Student: The target is the bacterial putative pre-16S rRNA nuclease.

Target sequence: MGIVSRLLGLDVGRRRIGAALSDPSGLLASPLGVIELRGAEEGRKEVGDWVREHGVTRVIVGLPLHLDGSEGEEAAWVRGWAGRLQACLDVPVELWDERLSTVAAERSLRESGLSRRRRRERRDALAAVLILQSYLDWLRRPTTPDTEAPSDRPPPER

Starting binder: SRAEAVRAAFEEVLGLVRRVLRAIRRFLEDPEDDGDDVDRAFAEFDRLVARLRRLGIFDDVSELFSETGVLYEVFQEVSNE

In silico complex, binder last:
Amino acid sequence: MGIVSRLLGLDVGRRRIGAALSDPSGLLASPLGVIELRGAEEGRKEVGDWVREHGVTRVIVGLPLHLDGSEGEEAAWVRGWAGRLQACLDVPVELWDERLSTVAAERSLRESGLSRRRRRERRDALAAVLILQSYLDWLRRPTTPDTEAPSDRPPPER
Amino acid sequence: SRAEAVRAAFEEVLGLVRRVLRAIRRFLEDPEDDGDDVDRAFAEFDRLVARLRRLGIFDDVSELFSETGVLYEVFQEVSNE
Repeated sequence: MGIVSRLLGLDVGRRRIGAALSDPSGLLASPLGVIELRGAEEGRKEVGDWVREHGVTRVIVGLPLHLDGSEGEEAAWVRGWAGRLQACLDVPVELWDERLSTVAAERSLRESGLSRRRRRERRDALAAVLILQSYLDWLRRPTTPDTEAPSDRPPPER
Repeated sequence: SRAEAVRAAFEEVLGLVRRVLRAIRRFLEDPEDDGDDVDRAFAEFDRLVARLRRLGIFDDVSELFSETGVLYEVFQEVSNE
């Protein structure tokens, strides 16, 4: 019986951060909440509070690459944000390619439609669920000879 | 038997994971979806996990998911629907 770590998944934007938290078993991620950001706020203190409160051992931040894998302005900003968060935390902060989930497609739908505040907050938290879930499921994938990566190693960032 | 109970629970968990992921996808795709199906699916999953822990077979079920890697396949399947 090993102790299963708790993971925190984040969907980071300039106005809001959606968050999800893993069950200790790692089978399913659940929505945790949303941080609304004003002005130049980046929400790193609030994320740090969650890390301490929930005993989080690793933070997974979605990286919004273009579908062709190129890094645009938004992905570059998220990468910088994750680096600033890492400087504040004693646990690893990892970037995770959002193309490995449905978040990129769902993000486009969210931005093109009108939404109420409560629905918008729920959408952001559930986007974080999809980010964290794809990470959890990748950790459990069957190992293939061509990849030879340890099963608990995250994929390389692009 | 215990093995039969673990396998039946594995299938039940797998079905609920599919239901959760599909409910999330429907909510994100349809602006008129209010998220009630998402809430119900998560609640049912939580109740199942709690039951399996009380029965003392959750670790066996979790290990079976780790050994098979089937959740990775399910996530890909639902993502491509």

Tutor: All structures and binding effects here are computed predictions, not laboratory measurements.

Student: Does Phe75Tyr give this binder better affinity than the starting design has?

Tutor: No, predicted affinity is about equal. On binder helix 4, either ring rests against target Ser101, Gln133 and Ser134. Tyrosine adds a hydrogen bond to the backbone of target Leu130 but loses contact with Asp137, apparently an even trade. The start remains the current lead.

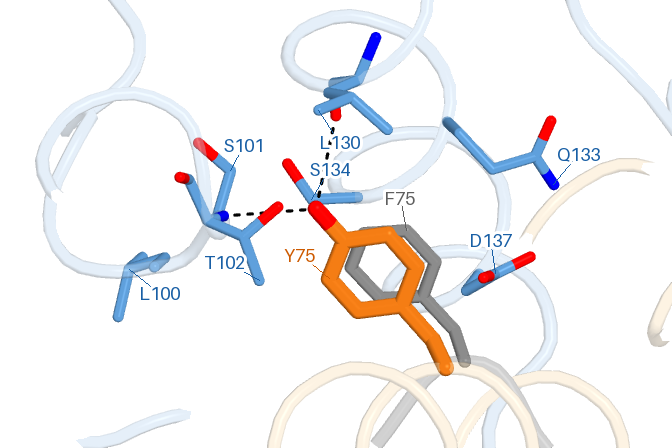
Phe75Tyr near target Ser101, Leu130, Gln133 and Ser134, with the old side chain gray, the new one orange and target residues blue. In every panel, a dashed line is a polar contact in that particular model; the discussion ignores those that don't recur across predictions.

Student: Would Asp33Tyr/Phe42Asn be a step backward?

Tutor: Yes, predicted binding worsens greatly. Binder Asp33, in a loop, makes a backbone hydrogen bond to target Arg119, and Phe42, on helix 2, covers target Leu28 through Pro31. The mutant cannot be placed reliably on the target. Losing a large nonpolar ring is a plausible cause, but either mutation could be responsible. Both are dropped.

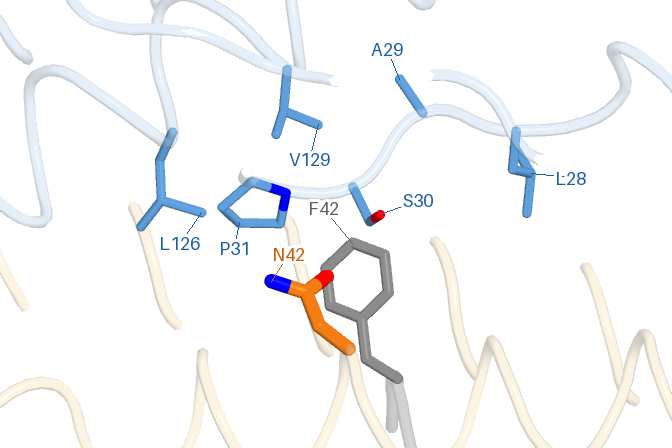
Phe42Asn beside target Leu28, Ala29, Ser30 and Pro31.

Student: What's the verdict on Leu21Ala/Phe45Arg?

Tutor: Favourable: modelled binding improves. On binder helix 2, Phe45 lies against target Leu27 and Leu28. Arginine keeps the Leu28 contact and hydrogen-bonds to target Ser30 and the Ala29 backbone, so its long stem and polar tip seem to suit this mixed surface. On helix 1, alanine gives up Leu21's faint contact with target Gln133. The pair shares the credit and becomes the current lead.

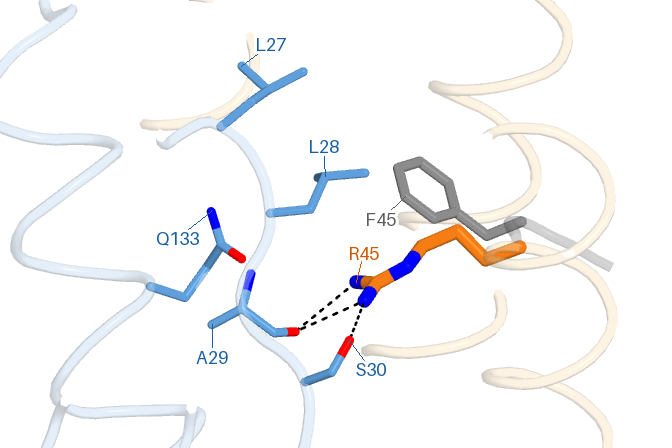
Phe45Arg with target Leu27, Leu28, Ala29 and Ser30.

Student: Does Asp36Glu/Phe65Tyr improve on that lead's affinity?

Tutor: No, poorer affinity is predicted, so the lead stays. On binder helix 2, glutamate loses Asp36's salt bridge to target Arg118. On helix 3, tyrosine still meets target Leu27, as Phe65 does. The cost could come from the missing bridge or from bringing a hydroxyl toward a nonpolar patch.

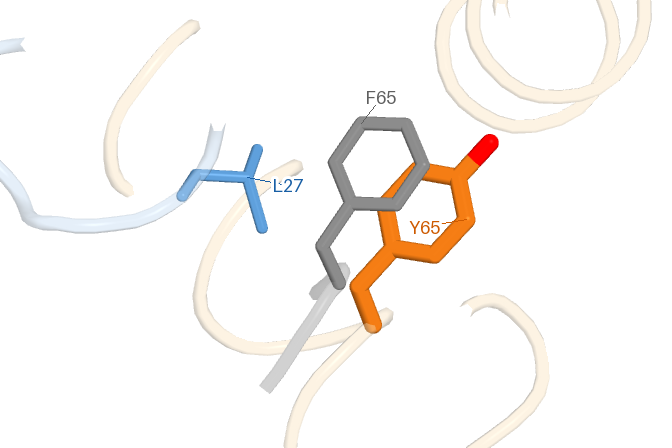
Phe65Tyr next to target Leu27.

Student: Would Val49Trp/Tyr72Asp set the binder back?

Tutor: Yes, computed binding worsens, and the pair is discarded. Binder Val49 only grazes target Leu28, whereas tryptophan reaches Leu27 and hydrogen-bonds to Asp23. However, binder Arg53 loses its salt bridge to that aspartate, and Arg45 its bond to target Ala29. On helix 4, Asp72 loses tyrosine's contact with target Trp138 and puts a negative charge beside Asp137, which may repel it.

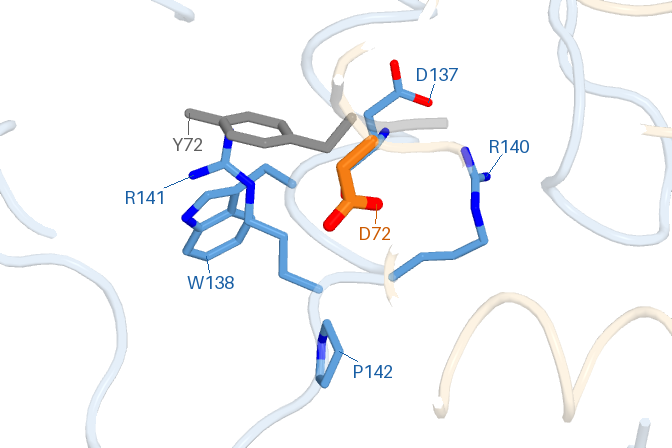
Tyr72Asp among target Asp137, Trp138 and Arg141.

Student: What's the verdict on Phe65Val/Glu67Ile?

Tutor: Unfavourable, with much weaker predicted binding, so neither is kept. Valine appears too short to reach target Leu27 as Phe65 does, and binder Tyr72 also loses target Arg141. Binder position 67 has no stable contact before or after. That points toward the missing ring, though an indirect effect of isoleucine remains possible.

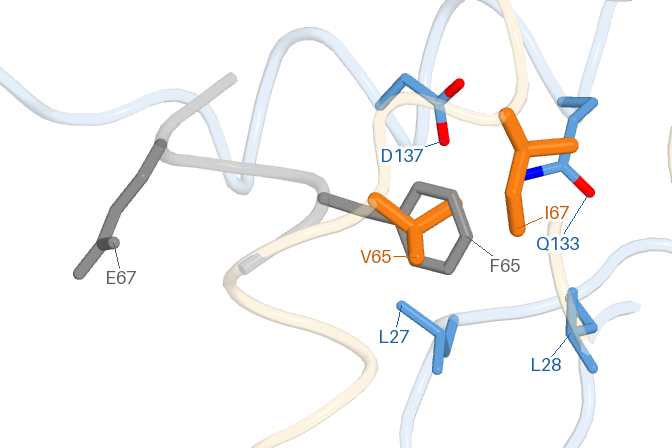
Phe65Val/Glu67Ile, with the old binder laid onto the new pose, near target Leu27, Leu28, Gln133 and Asp137.

Student: Does Glu29Asp/Tyr72Leu bring better affinity than the current lead has?

Tutor: No, expected affinity is about the same, and the lead stands. Binder position 29 loses only a glancing contact with target Leu109. Leucine at 72 keeps target Asp137 but lets go of Trp138 and Arg141, suggesting that the tyrosine's broad coverage is dispensable.

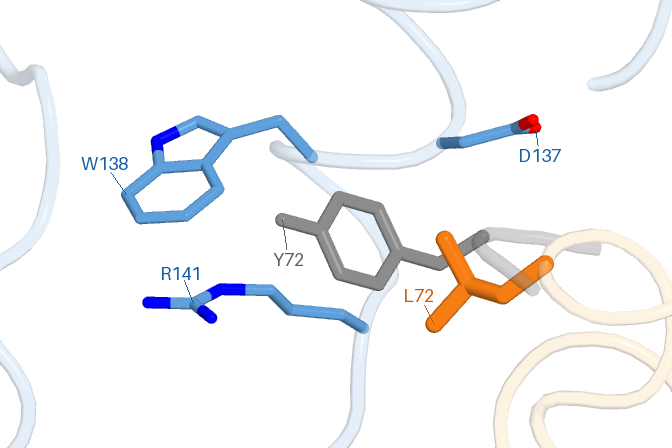
Tyr72Leu with target Asp137, Trp138 and Arg141.

Student: Would Arg45Ile/Phe75Asn be a step backward?

Tutor: Yes, modelled binding worsens, so both are left behind. Isoleucine retains target Leu28, but its side chain cannot make arginine's hydrogen bonds to Ala29 and Ser30. Asparagine exchanges Phe75's packing against target Thr102 and Leu130 in this lead for a hydrogen bond to Asp137. Either loss could matter.

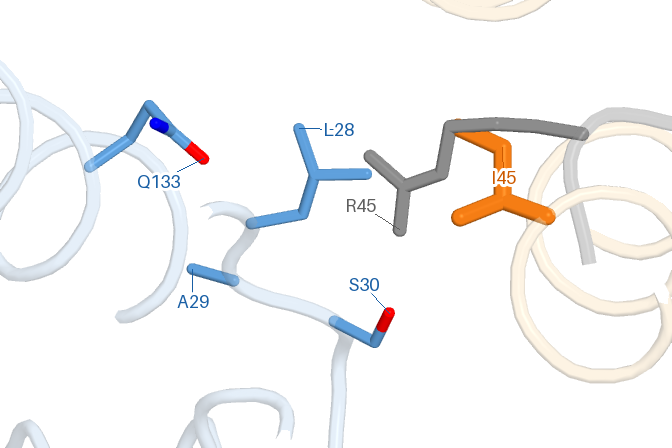
Arg45Ile beside target Leu28, Ala29 and Ser30.

Student: What's the verdict on Arg53Glu?

Tutor: Neutral. Predicted binding is unchanged, and arginine stays. Reversing this charge on binder helix 2 removes the salt bridge to target Asp23 and most contact with Pro24. Binder Phe58 now meets that aspartate, and Ser62 replaces Asp59 in bonding to target Ser25. Those shifts may compensate, or the bridge may simply be worth little.

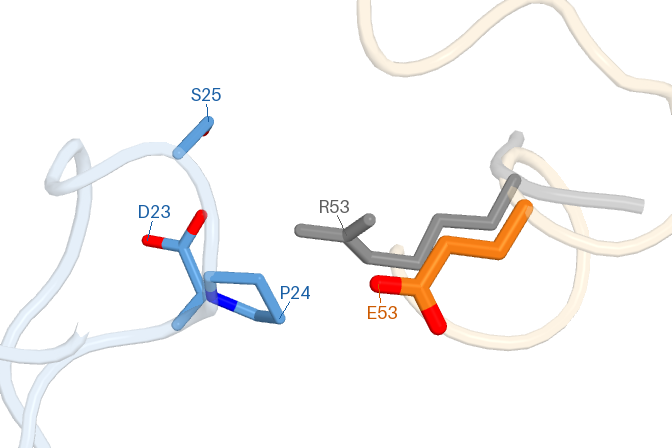
Arg53Glu near target Asp23, Pro24 and Ser25.

Student: Does Ser79Met give better affinity?

Tutor: Yes, better affinity is predicted. On binder helix 4, serine hardly reaches target Thr102, while the longer methionine settles against it. Binder Phe75 also gains target Gln133, and binder Phe58 gains target Ser25. The added packing probably outweighs the loss of Arg53's salt bridge. Met79 joins the current lead.

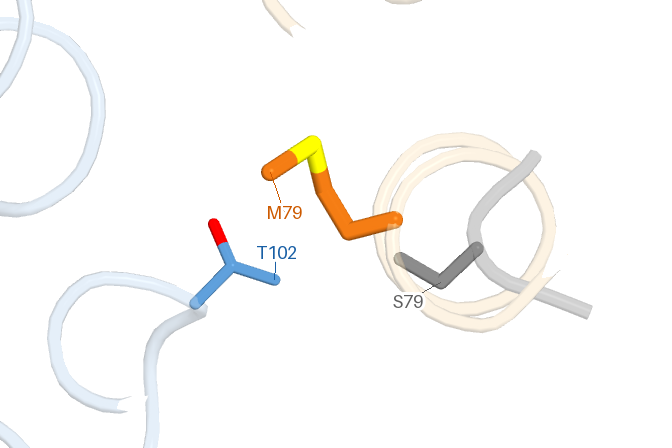
Ser79Met beside target Thr102.

Student: Would Asp59Gln/Phe65Ile lose ground?

Tutor: Yes, computed binding worsens sharply, and the lead is retained. On binder helix 3, glutamine loses Asp59's hydrogen bond to target Ser25. Isoleucine still touches target Leu27, but its branched shape may fit less well than a flat ring. Binder Asp46, Arg53 and Phe58 lose contacts too, and the two mutations' effects cannot be separated.

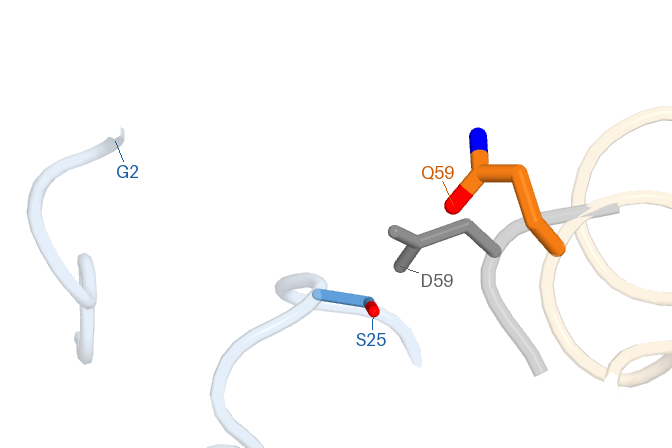
Asp59Gln with target Gly2 and Ser25.

Student: What's the verdict on Phe27Leu/Phe75Ala?

Tutor: Unfavourable, with weaker binding expected. On binder helix 1, Phe27 nestles among target Arg119, Arg122, Arg123 and Leu126, whereas leucine packs against only Arg122 and Leu126, with its backbone bond moving from Arg119 to Arg123. Alanine gives up Phe75's hold on target Leu130 and Gln133. Both mutations shrink the nonpolar surface, a likely cost, and the lead keeps its rings.

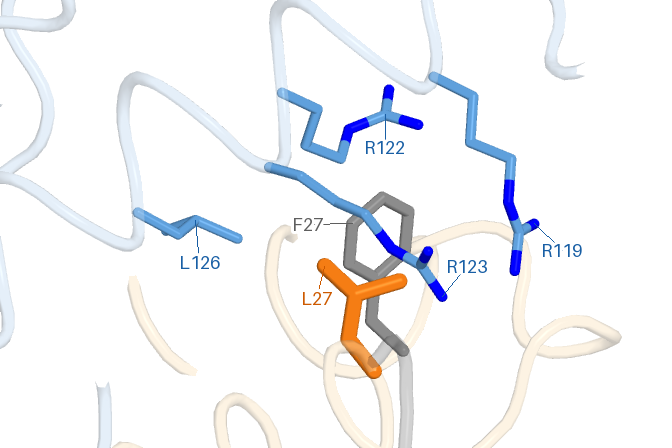
Phe27Leu among target Arg119, Arg122, Arg123 and Leu126.

Student: Does Ser62Val raise affinity above the current lead's?

Tutor: No, modelled affinity is about equal. On binder helix 3, serine skims target Ser25, Leu27 and Arg140. Valine makes firmer nonpolar contact with Leu27, but that appears insufficient by itself, and the lead is unchanged.

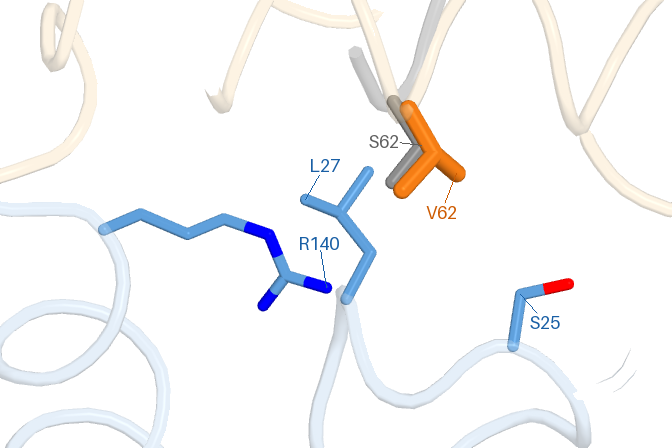
Ser62Val near target Ser25, Leu27 and Arg140.

Student: Would Ala21Leu/Ser62Val be a step backward?

Tutor: No, it is a predicted step forward. Valine now lies against both target Ser25 and Leu27. Binder Leu21, restored, brushes target Leu130 where alanine has no stable contact, and nearby binder Ile24 gains packing there. Since valine alone is neutral, leucine seems to make the difference, perhaps by seating helix 1, though it may need valine alongside. Both enter the current lead.

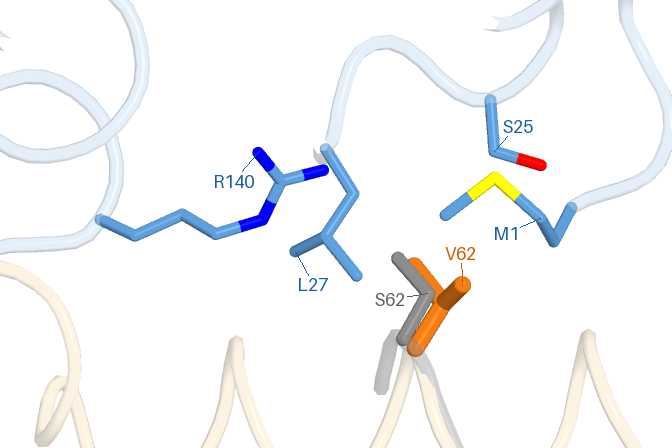
Ser62Val with target Met1, Ser25, Leu27 and Arg140.

Student: What's the verdict on Thr68Leu?

Tutor: Neutral. Computed binding holds level, so threonine stays. Either side chain on binder helix 3 only just reaches target Pro142, so the extra nonpolar bulk probably has little to bury itself against.

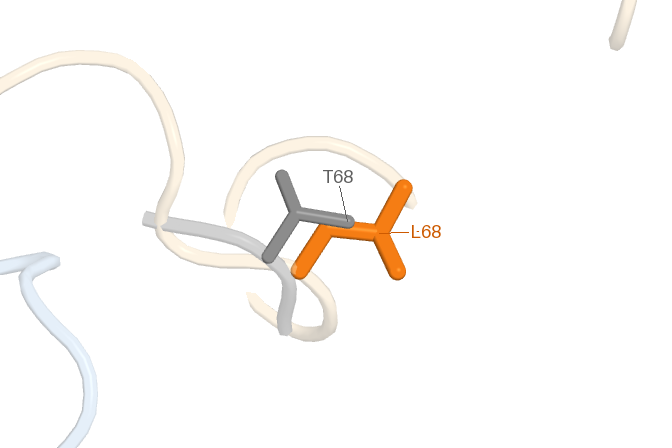
Thr68Leu, with no target residue close enough to be drawn.

Student: Does Asp33Asn give better affinity?

Tutor: No, predicted affinity is much the same, and aspartate remains. A light contact between this binder loop position and target Arg119 becomes a backbone hydrogen bond. Such a bond needs no particular side chain, and the negative charge seems to matter little here.

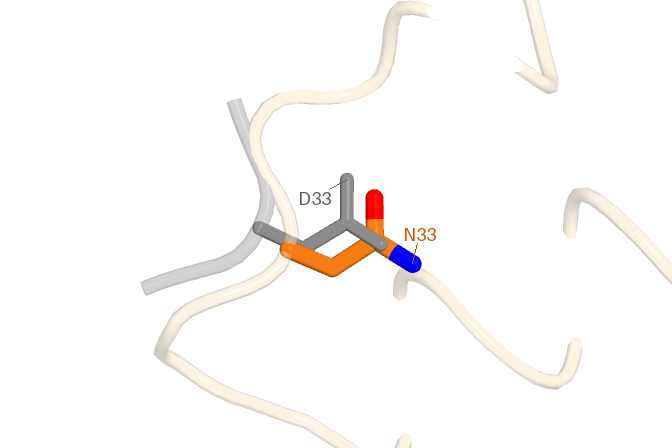
Asp33Asn, with no target residue near enough to appear.

Student: Would Tyr72Met/Gln76Leu be a setback?

Tutor: No, the prediction is more like standing still, and the pair is set aside. Methionine preserves tyrosine's contacts with target Asp137, Trp138 and Arg141, missing only Pro142, so a flexible nonpolar chain seems an adequate substitute. Binder position 76 scarcely meets target Leu100 either way.

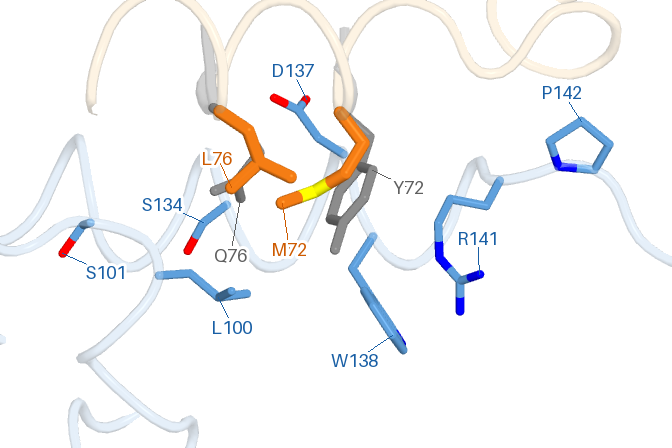
Tyr72Met/Gln76Leu near target Leu100, Asp137, Trp138 and Arg141.

Student: What's the verdict on Leu71Tyr?

Tutor: Unfavourable, with far weaker modelled binding, so leucine stays. Tyrosine keeps the contact with target Leu27 and adds Asp137, but its neighbours on binder helix 4 suffer: Tyr72 loses target Pro142, and Phe75 loses target Leu130. The larger, more polar ring may nudge the helix out of place, although the contacts alone don't explain so large a drop.

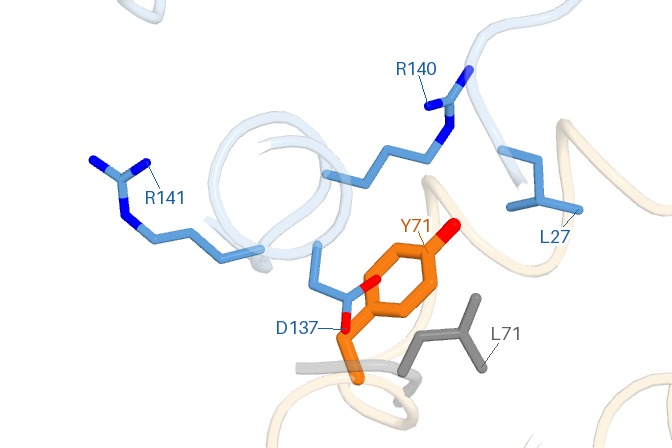
Leu71Tyr with target Leu27, Asp137, Arg140 and Arg141.

Student: Which design comes out best overall?

Tutor: The lead from the Ala21Leu/Ser62Val step, which is predicted to bind far better than the start and has a confidently modelled interface. With Leu21 restored, its net mutations are Phe45Arg/Ser62Val/Ser79Met.

Final binder: SRAEAVRAAFEEVLGLVRRVLRAIRRFLEDPEDDGDDVDRAFAERDRLVARLRRLGIFDDVVELFSETGVLYEVFQEVMNE

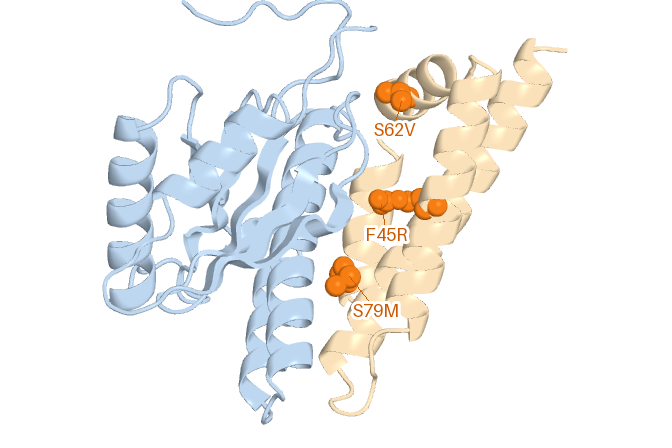
The whole final complex, with the target pale blue, the binder pale orange and the side chains that differ from the start as orange spheres.

Student: What does this target want from a binder?

Tutor: The predictions favour nonpolar packing bordered by hydrogen bonds. Around target Leu27, that means binder Phe58, Val62, Phe65 and Leu71. Beside them, binder Arg45 offers a long stem to target Leu28 and hydrogen bonds to Ala29 and Ser30, while binder Phe42 spans target Pro31 and Leu126.

Target Leu130 draws sizeable nonpolar side chains, namely binder Ile24, Phe75 and Met79, with Leu21 at the fringe. The target's arginine-rich stretch from 119 to 123 takes binder Phe27's ring, backbone bonds from the adjoining loop and a salt bridge from binder Asp39.

The binder appears to tolerate tyrosine at 75, leucine or methionine at 72, and the changes tried at 33, 53 and 68. The clearest thing to avoid is tyrosine at 71. The predictions also disfavour replacing Phe65, shrinking Phe27, Phe42 or Phe75, removing Arg45's polar tip, and placing aspartate at 72, though each of those warnings rests on paired mutations.